Mutating a minibinder against a Synechocystis C-type lysozyme inhibitor domain

The target was a C-type lysozyme inhibitor domain-containing protein from Synechocystis.

Target sequence used: MKNYRSTLLGRPGKIALVALILGSLGLGMPSHGQEAQTYHCSPTETLVIRMVEGSAIEVTLPDGRTVVLPKAESASGAKYSNGSLTVWSKGNTALVEEGGTVKWQDCVKI

Starting binder: DKSERELLEAIDNEIEKLEEIEDEEEVIREISEFVEYLKENFGEVPDVEDLVELLKKAKTKEKVLEHLKDFKIMLTLVLRNQ

The predicted pose of the binder on its target:
């Protein structure tokens, strides 16, 4: 009876890892090629940008709002705006403006 | 770099000048001159050709100022990350 426990300790860790992998594969969602990009605007403020249809983005702001913003004309980097909320990105940095006021800046992609 | 800092100053000065001009036709004449200045002095700075094209297409003071202020934002980001 006790010897079965030591056998289980020797092998169950490997079996459990395989079972977790198989379980994840059975419930995994297919990749759609739309990858979210995460930025840190400060130690506690996160900006998440995901490309959506029509060259627009879905942005999750550090205050928790989620908004879809169409692409706008820009000479430099990328601009996405609905007229009142604007997200700017260039390279690994981003900035958010609302109502003509910069709300979050120095957001760096992680 | 030095050229990008000089461009930022030139853009700031142009914005200030344009904000004091109320006549739309005078704004368009002023920006036409600024476009040539940009091409002659900053044509090798990244994105300036695209800025020139947007400024040439702009037909209102509001749109001209929008393009200049947008470019200032992006140029400022570039300079802060050097």
């Amino acid at each position: 009876m006790k010897n079965y426990r030591s056998t289980l300790l020797g092998r169950p860790g490997k079996i459990a890892l395989v079972a977790l992998i198989l379980g994840s594969l059975g419930l995994g969602m297919p990749s759609h090629g739309q990858e979210a990009q995460t930025y840190h605007c400060s130690p506690t403020e996160t900006l998440v940008i995901r490309m959506v249809e029509g060259s627009a983005i879905e942005v999750t702001l550090p205050d928790g709002r989620t908004v879809v913003l169409p692409k706008a004309e820009s000479a430099s980097g990328a601009k996405y705006s609905n007229g009142s909320l604007t997200v700017w990105s260039k390279g690994n940095t981003a900035l958010v403006e609302e109502g003509g006021t910069v709300k979050w800046q120095d957001c760096v992609k992680i | 770099d030095k050229s990008e800092r000089e461009l930022l100053e030139a853009i700031d000065n142009e914005i200030e000048k344009l904000e004091e001009i109320e006549d739309e036709e005078e704004v368009i004449r002023e920006i036409s001159e600024f476009v040539e200045y940009l091409k002659e002095n900053f044509g090798e700075v990244p994105d300036v050709e695209d800025l020139v094209e947007l400024l040439k297409k702009a037909k209102t003071k509001e749109k001209v100022l929008e393009h200049l202020k947008d470019f200032k934002i992006m140029l400022t980001l570039v300079l802060r990350n050097q």

All structures and outcomes described here came from computation, and none was measured in an experiment.

1. Once D47R, D70I and R80Y were made, the binder was predicted to grip the target far more loosely than the starting design, which remained the running best. The original residues had each formed a salt bridge with the target: Asp47, in a loop, with Lys90, and Asp70 and Arg80, in helix 4, with Lys79 and Asp106 respectively. The candidate could not be placed reliably on the target. Losing complementary charges was a plausible cause, though no single mutation could be blamed.

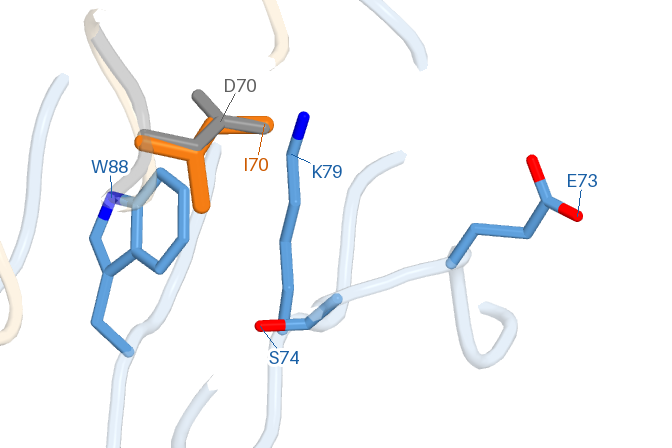
D70I, overlaid on the earlier design's pose, with the old side chain gray, the new one orange, and target residues including Lys79 and Trp88 blue. In every panel, a dashed line is a polar contact in that particular model; only those that persist from model to model count as bonds in the text.

2. D50Y, in helix 3, was predicted to make a worse binder and was dropped. Both aspartate and tyrosine rested against the target's Ala75, so the contacts did not explain the loss. A bulky ring may simply have been awkward beside this target loop.

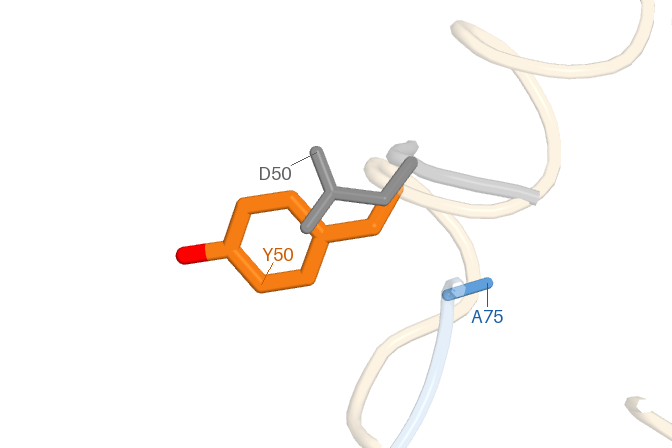
D50Y beside the target's Ala75.

3. The M74L candidate, assessed against the target, showed a large loss in computed affinity and was discarded. Met74, in binder helix 4, had touched target Ser76, Trp88 and Lys90, whereas leucine missed Lys90. The binder's Phe71 also lost Ser76 and its Val78 lost Lys90, although its Arg80 gained a hydrogen bond to target Gln105. Leucine is hydrophobic like methionine, so its forked shape was the likelier problem.

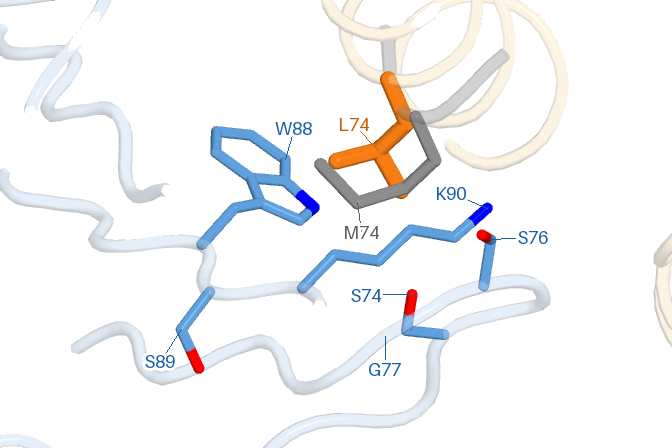
M74L among target residues including Ser76, Trp88 and Lys90.

4. The modelled interaction with the target suffered badly under D70N, I73L and M74V, and the running best stood. No dependable binding arrangement emerged. All three original helix 4 residues had leaned on target Trp88, and asparagine lacked the charge that had paired binder Asp70 with target Lys79. Either altered packing or lost charge could have been responsible.

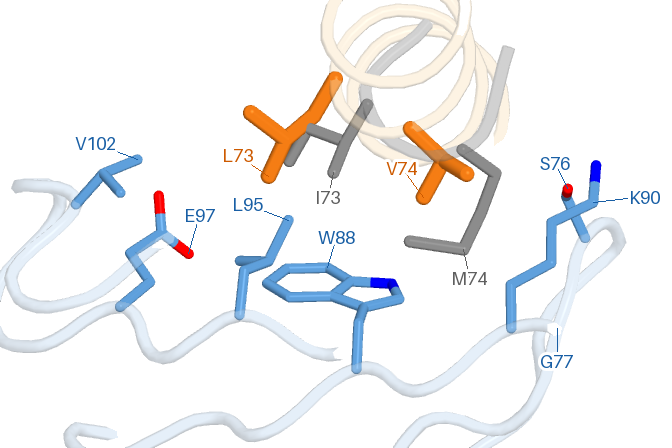
M74V and I73L near the target's Ser76, Trp88, Lys90 and Leu95.

5. When the binder acquired L77M, the complex was expected to be far more stable, and this candidate became the running best. Leu77, in binder helix 4, had only grazed target Thr93 and Leu95. Methionine lay against Trp88, Ser89, Thr93, Ala94 and Leu95 on the target's strands, while binder Met74 gained contact with target Gly77 and Ala78. The longer, flexible side chain apparently reached a surface that leucine had left uncovered.

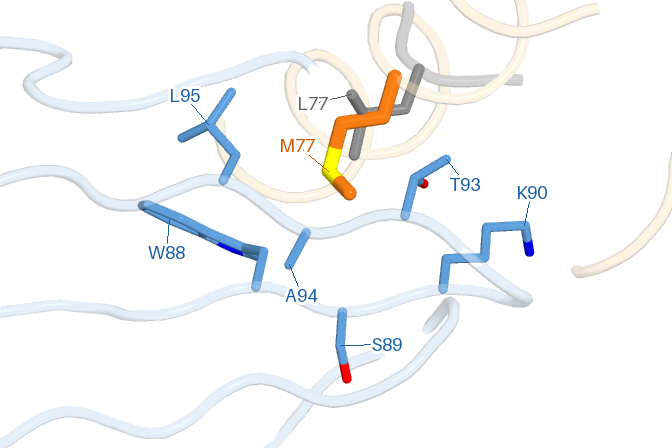
L77M with the target's Trp88, Ser89, Thr93, Ala94 and Leu95.

6. With E24D, D50S and N81S in place, the predicted grip was tighter than that of the running best, and all three were carried forward. Binder position 24, in helix 2, had no lasting target contact before or after. Ser50 kept aspartate's contact with target Ala75, and Ser81, in helix 4, only brushed target Thr93, where asparagine had packed. These contacts offered no clear explanation for the gain.

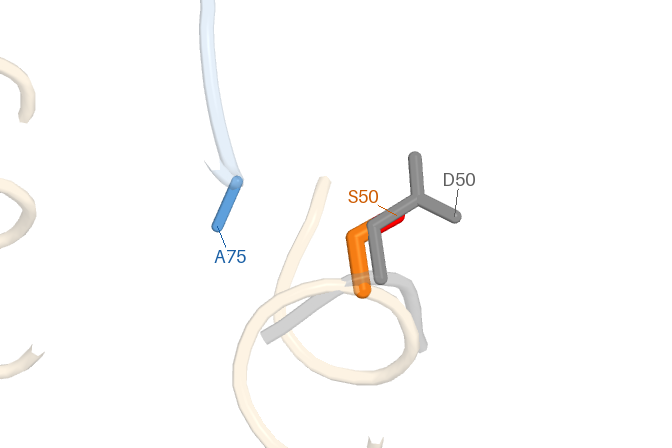
D50S next to the target's Ala75.

7. M74V, now made alone, gave a better binder in the prediction and joined the running best. Valine kept contact with target Ser76, Trp88 and Lys90 while giving up Gly77 and Ala78. A compact side chain may have fitted better alongside the binder's Met77, even though it touched less. The same mutation had appeared in candidate 4, a reminder that a group's outcome cannot be assigned to each member.

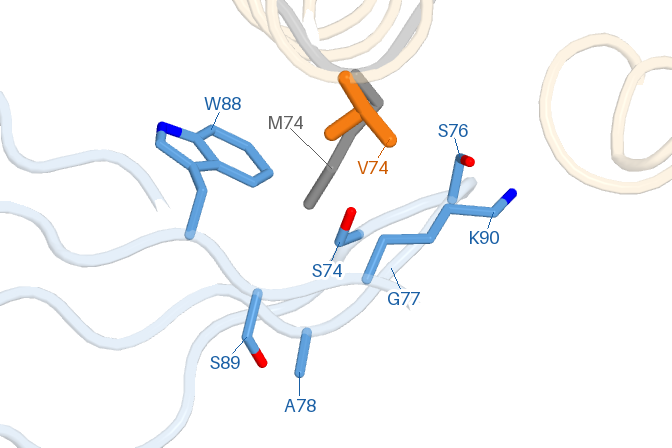
M74V with the target's Ser76, Gly77, Ala78, Trp88 and Lys90.

8. Evaluated against the target, the S50D candidate showed essentially no change in predicted affinity, so serine stayed. Either side chain touched target Ala75. This reversal suggested that serine alone had not driven the gain in candidate 6, although binder position 74 had changed in the meantime.

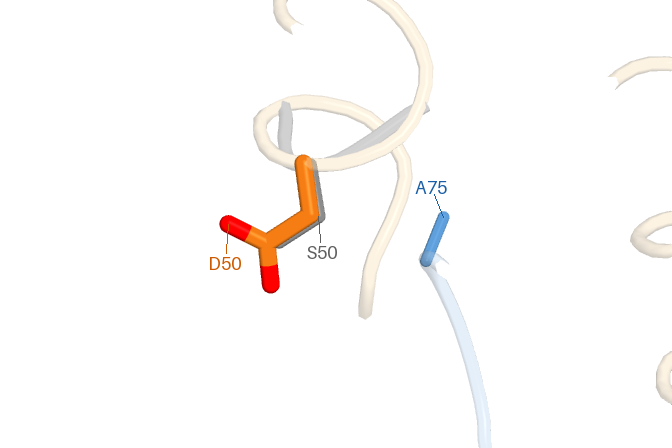
S50D alongside the target's Ala75.

9. The computed interaction between the target and the candidate bearing K2M, V74M and M77F suffered greatly, and none was kept. Binder position 2, in helix 1, made no regular target contact, and Met74 had the same partners as valine. Phe77, however, retained only target Leu95 from methionine's broad footprint, and binder Ile73 lost its own contact with Leu95. A rigid ring fitting poorly on the strands was a reasonable suspicion, but M77F was not tested alone.

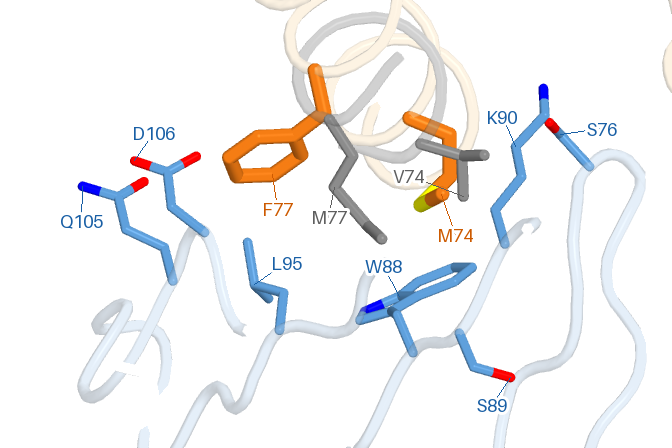
M77F and V74M near the target's Ser76, Trp88, Lys90 and Leu95.

10. With the binder given D47R, L54V and R80I, the complex was predicted to be much less stable, and the running best was retained. The candidate's placement was too uncertain to interpret. Binder Asp47 and Arg80 had paired with target Lys90 and Asp106, while Leu54, in helix 3, had covered target Glu73, Ser74 and Ala75. Charge reversal, charge removal and a shorter hydrophobic side chain might each have contributed.

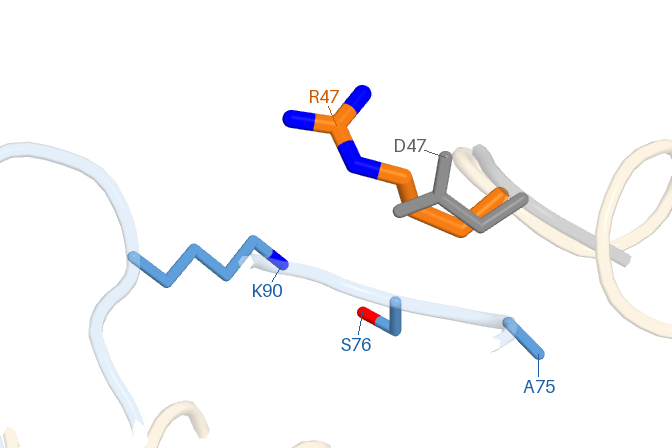
D47R near the target's Ala75, Ser76 and Lys90.

11. After E20K, I73R and L79I, the binder was expected to hold the target about as tightly as the running best, and the mutations were not adopted. Binder positions 20 and 79 made no persistent target contact. Arg73 preserved isoleucine's packing against target Trp88 and Leu95, presumably through its hydrocarbon stem, and added a salt bridge to target Glu97. Meanwhile, binder Met77 traded target Leu95 for Lys90. The extra charge pair thus came with no net benefit in this combination.

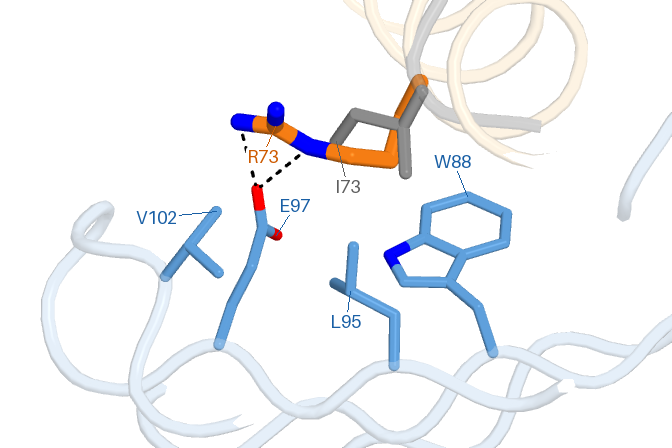
I73R with the target's Trp88, Leu95, Glu97 and Val102.

12. D47L was predicted to give a far worse binder and was rejected. The loop aspartate had made a hydrogen bond to target Ser76 and a salt bridge to target Lys90. Leucine, similar in shape but nonpolar, could form neither and scarcely reached those residues. Binder Phe71 also lost target Ala75 and Ser76, suggesting that the polar contacts had helped seat the neighbouring packing.

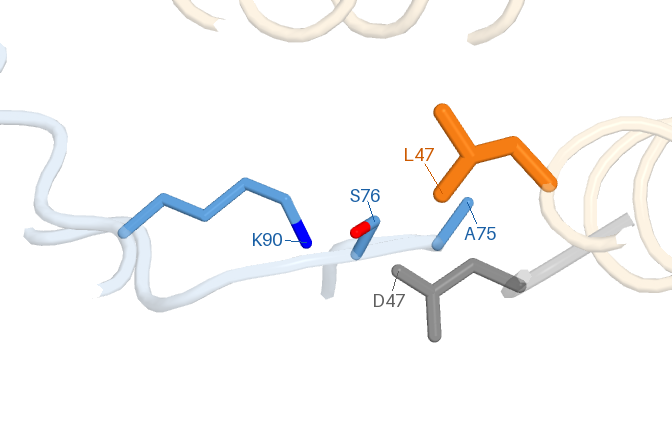
D47L beside the target's Ala75, Ser76 and Lys90.

13. The D70Y candidate showed a large drop in predicted affinity for the target and was set aside. Binder Asp70 had lain against target Trp88 and Lys79, forming a salt bridge with the lysine. With tyrosine, no trustworthy arrangement was found. The missing negative charge, the added bulk or both could have accounted for this.

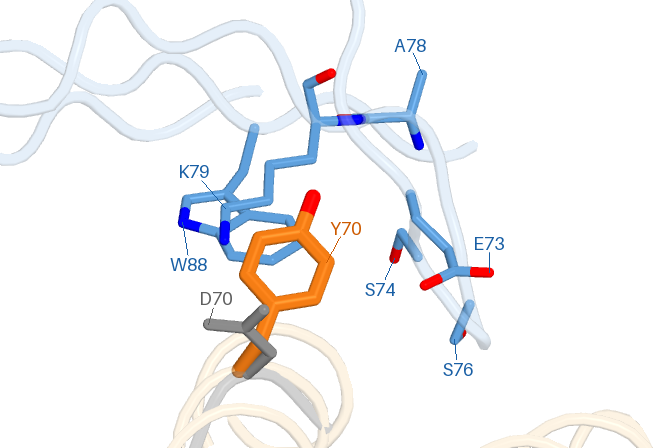
D70Y, overlaid on the earlier design's pose, near target residues including Lys79 and Trp88.

14. The modelled interaction with the target weakened with V74L, so valine remained. Leucine kept target Trp88 but lost Ser76 and Lys90, and binder Phe71 again parted from Ser76. The resemblance to candidate 3 suggested that leucine's shape suited this site less well than either flexible methionine or compact valine.

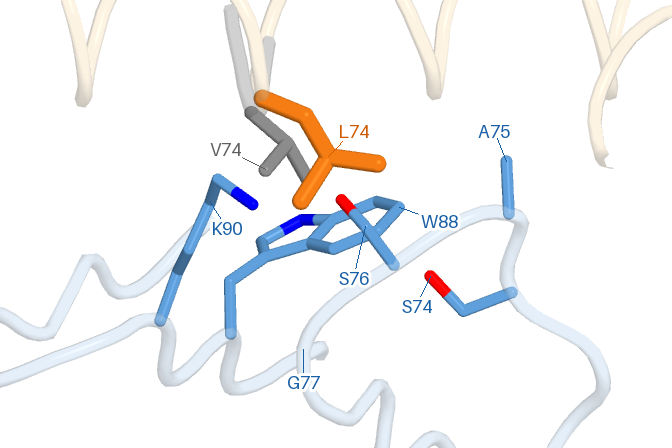
V74L among the target's Ser76, Gly77, Trp88 and Lys90.

15. When the binder took on E66G, the complex was computed to be about as stable as before, and the running best was unchanged. Glycine erased the salt bridge from Glu66, in binder helix 4, to target Lys79. That pair appeared dispensable, perhaps because binder Asp70 already supplied the same lysine with an opposite charge.

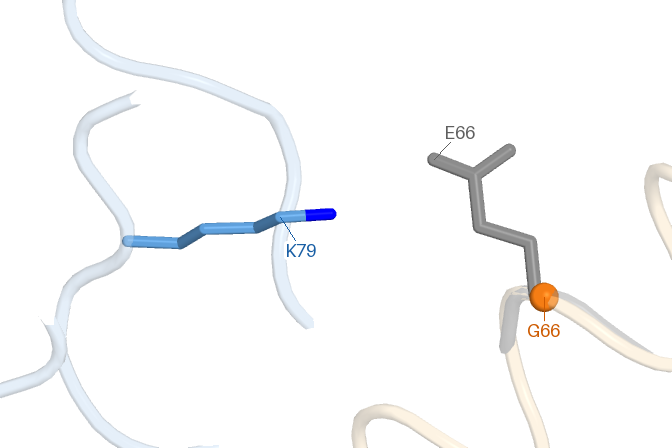
E66G beside the target's Lys79.

16. Once F71P was introduced, the predicted grip was far looser than that of the running best, and phenylalanine was kept. Binder Phe71 had rested on target Ala75 and Ser76, but the proline candidate had no convincing placement. Proline removes the aromatic surface and cannot donate a backbone hydrogen bond, so it may also have distorted helix 4, which carried much of the interface.

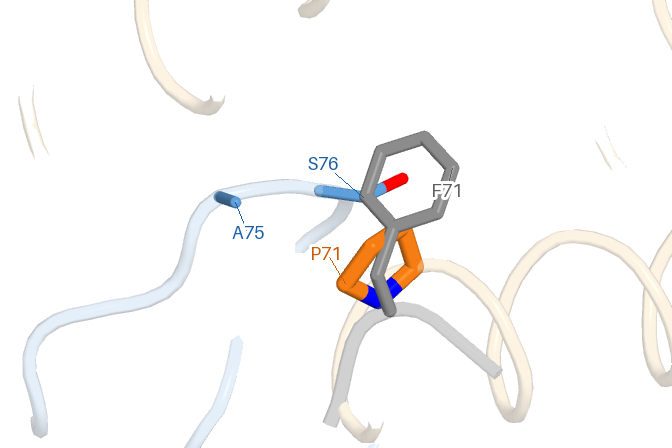
F71P near the target's Ala75 and Ser76.

The overall best was candidate 7, which carried E24D, D50S, M74V, L77M and N81S and was predicted to bind far better than the starting design.

Final binder: DKSERELLEAIDNEIEKLEEIEDDEEVIREISEFVEYLKENFGEVPDVESLVELLKKAKTKEKVLEHLKDFKIVLTMVLRSQ

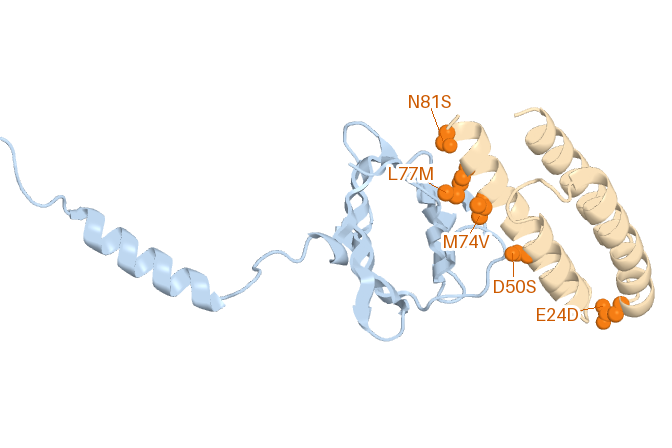
The whole final complex, with the target pale blue, the binder pale orange, and side chains that differ from the start as orange spheres.

Against this target, the predictions favored well-fitted hydrophobic side chains along binder helix 4: flexible methionine at 77 across the target's strands, and compact valine at 74 against target Ser76, Trp88 and Lys90. They also favored keeping phenylalanine at 71 on the target's loop, aspartate at 47 for target Ser76 and Lys90, and aspartate at 70 for target Lys79. Binder position 50 accepted serine or aspartate, 66 did not need its charge, and 73 tolerated arginine in one combination. The binder's Leu54 and Arg80 were never changed alone, so their importance remained uncertain. The predictions argued against leucine at binder positions 47 or 74, tyrosine at 50 or 70, proline at 71 and, less certainly, phenylalanine at 77.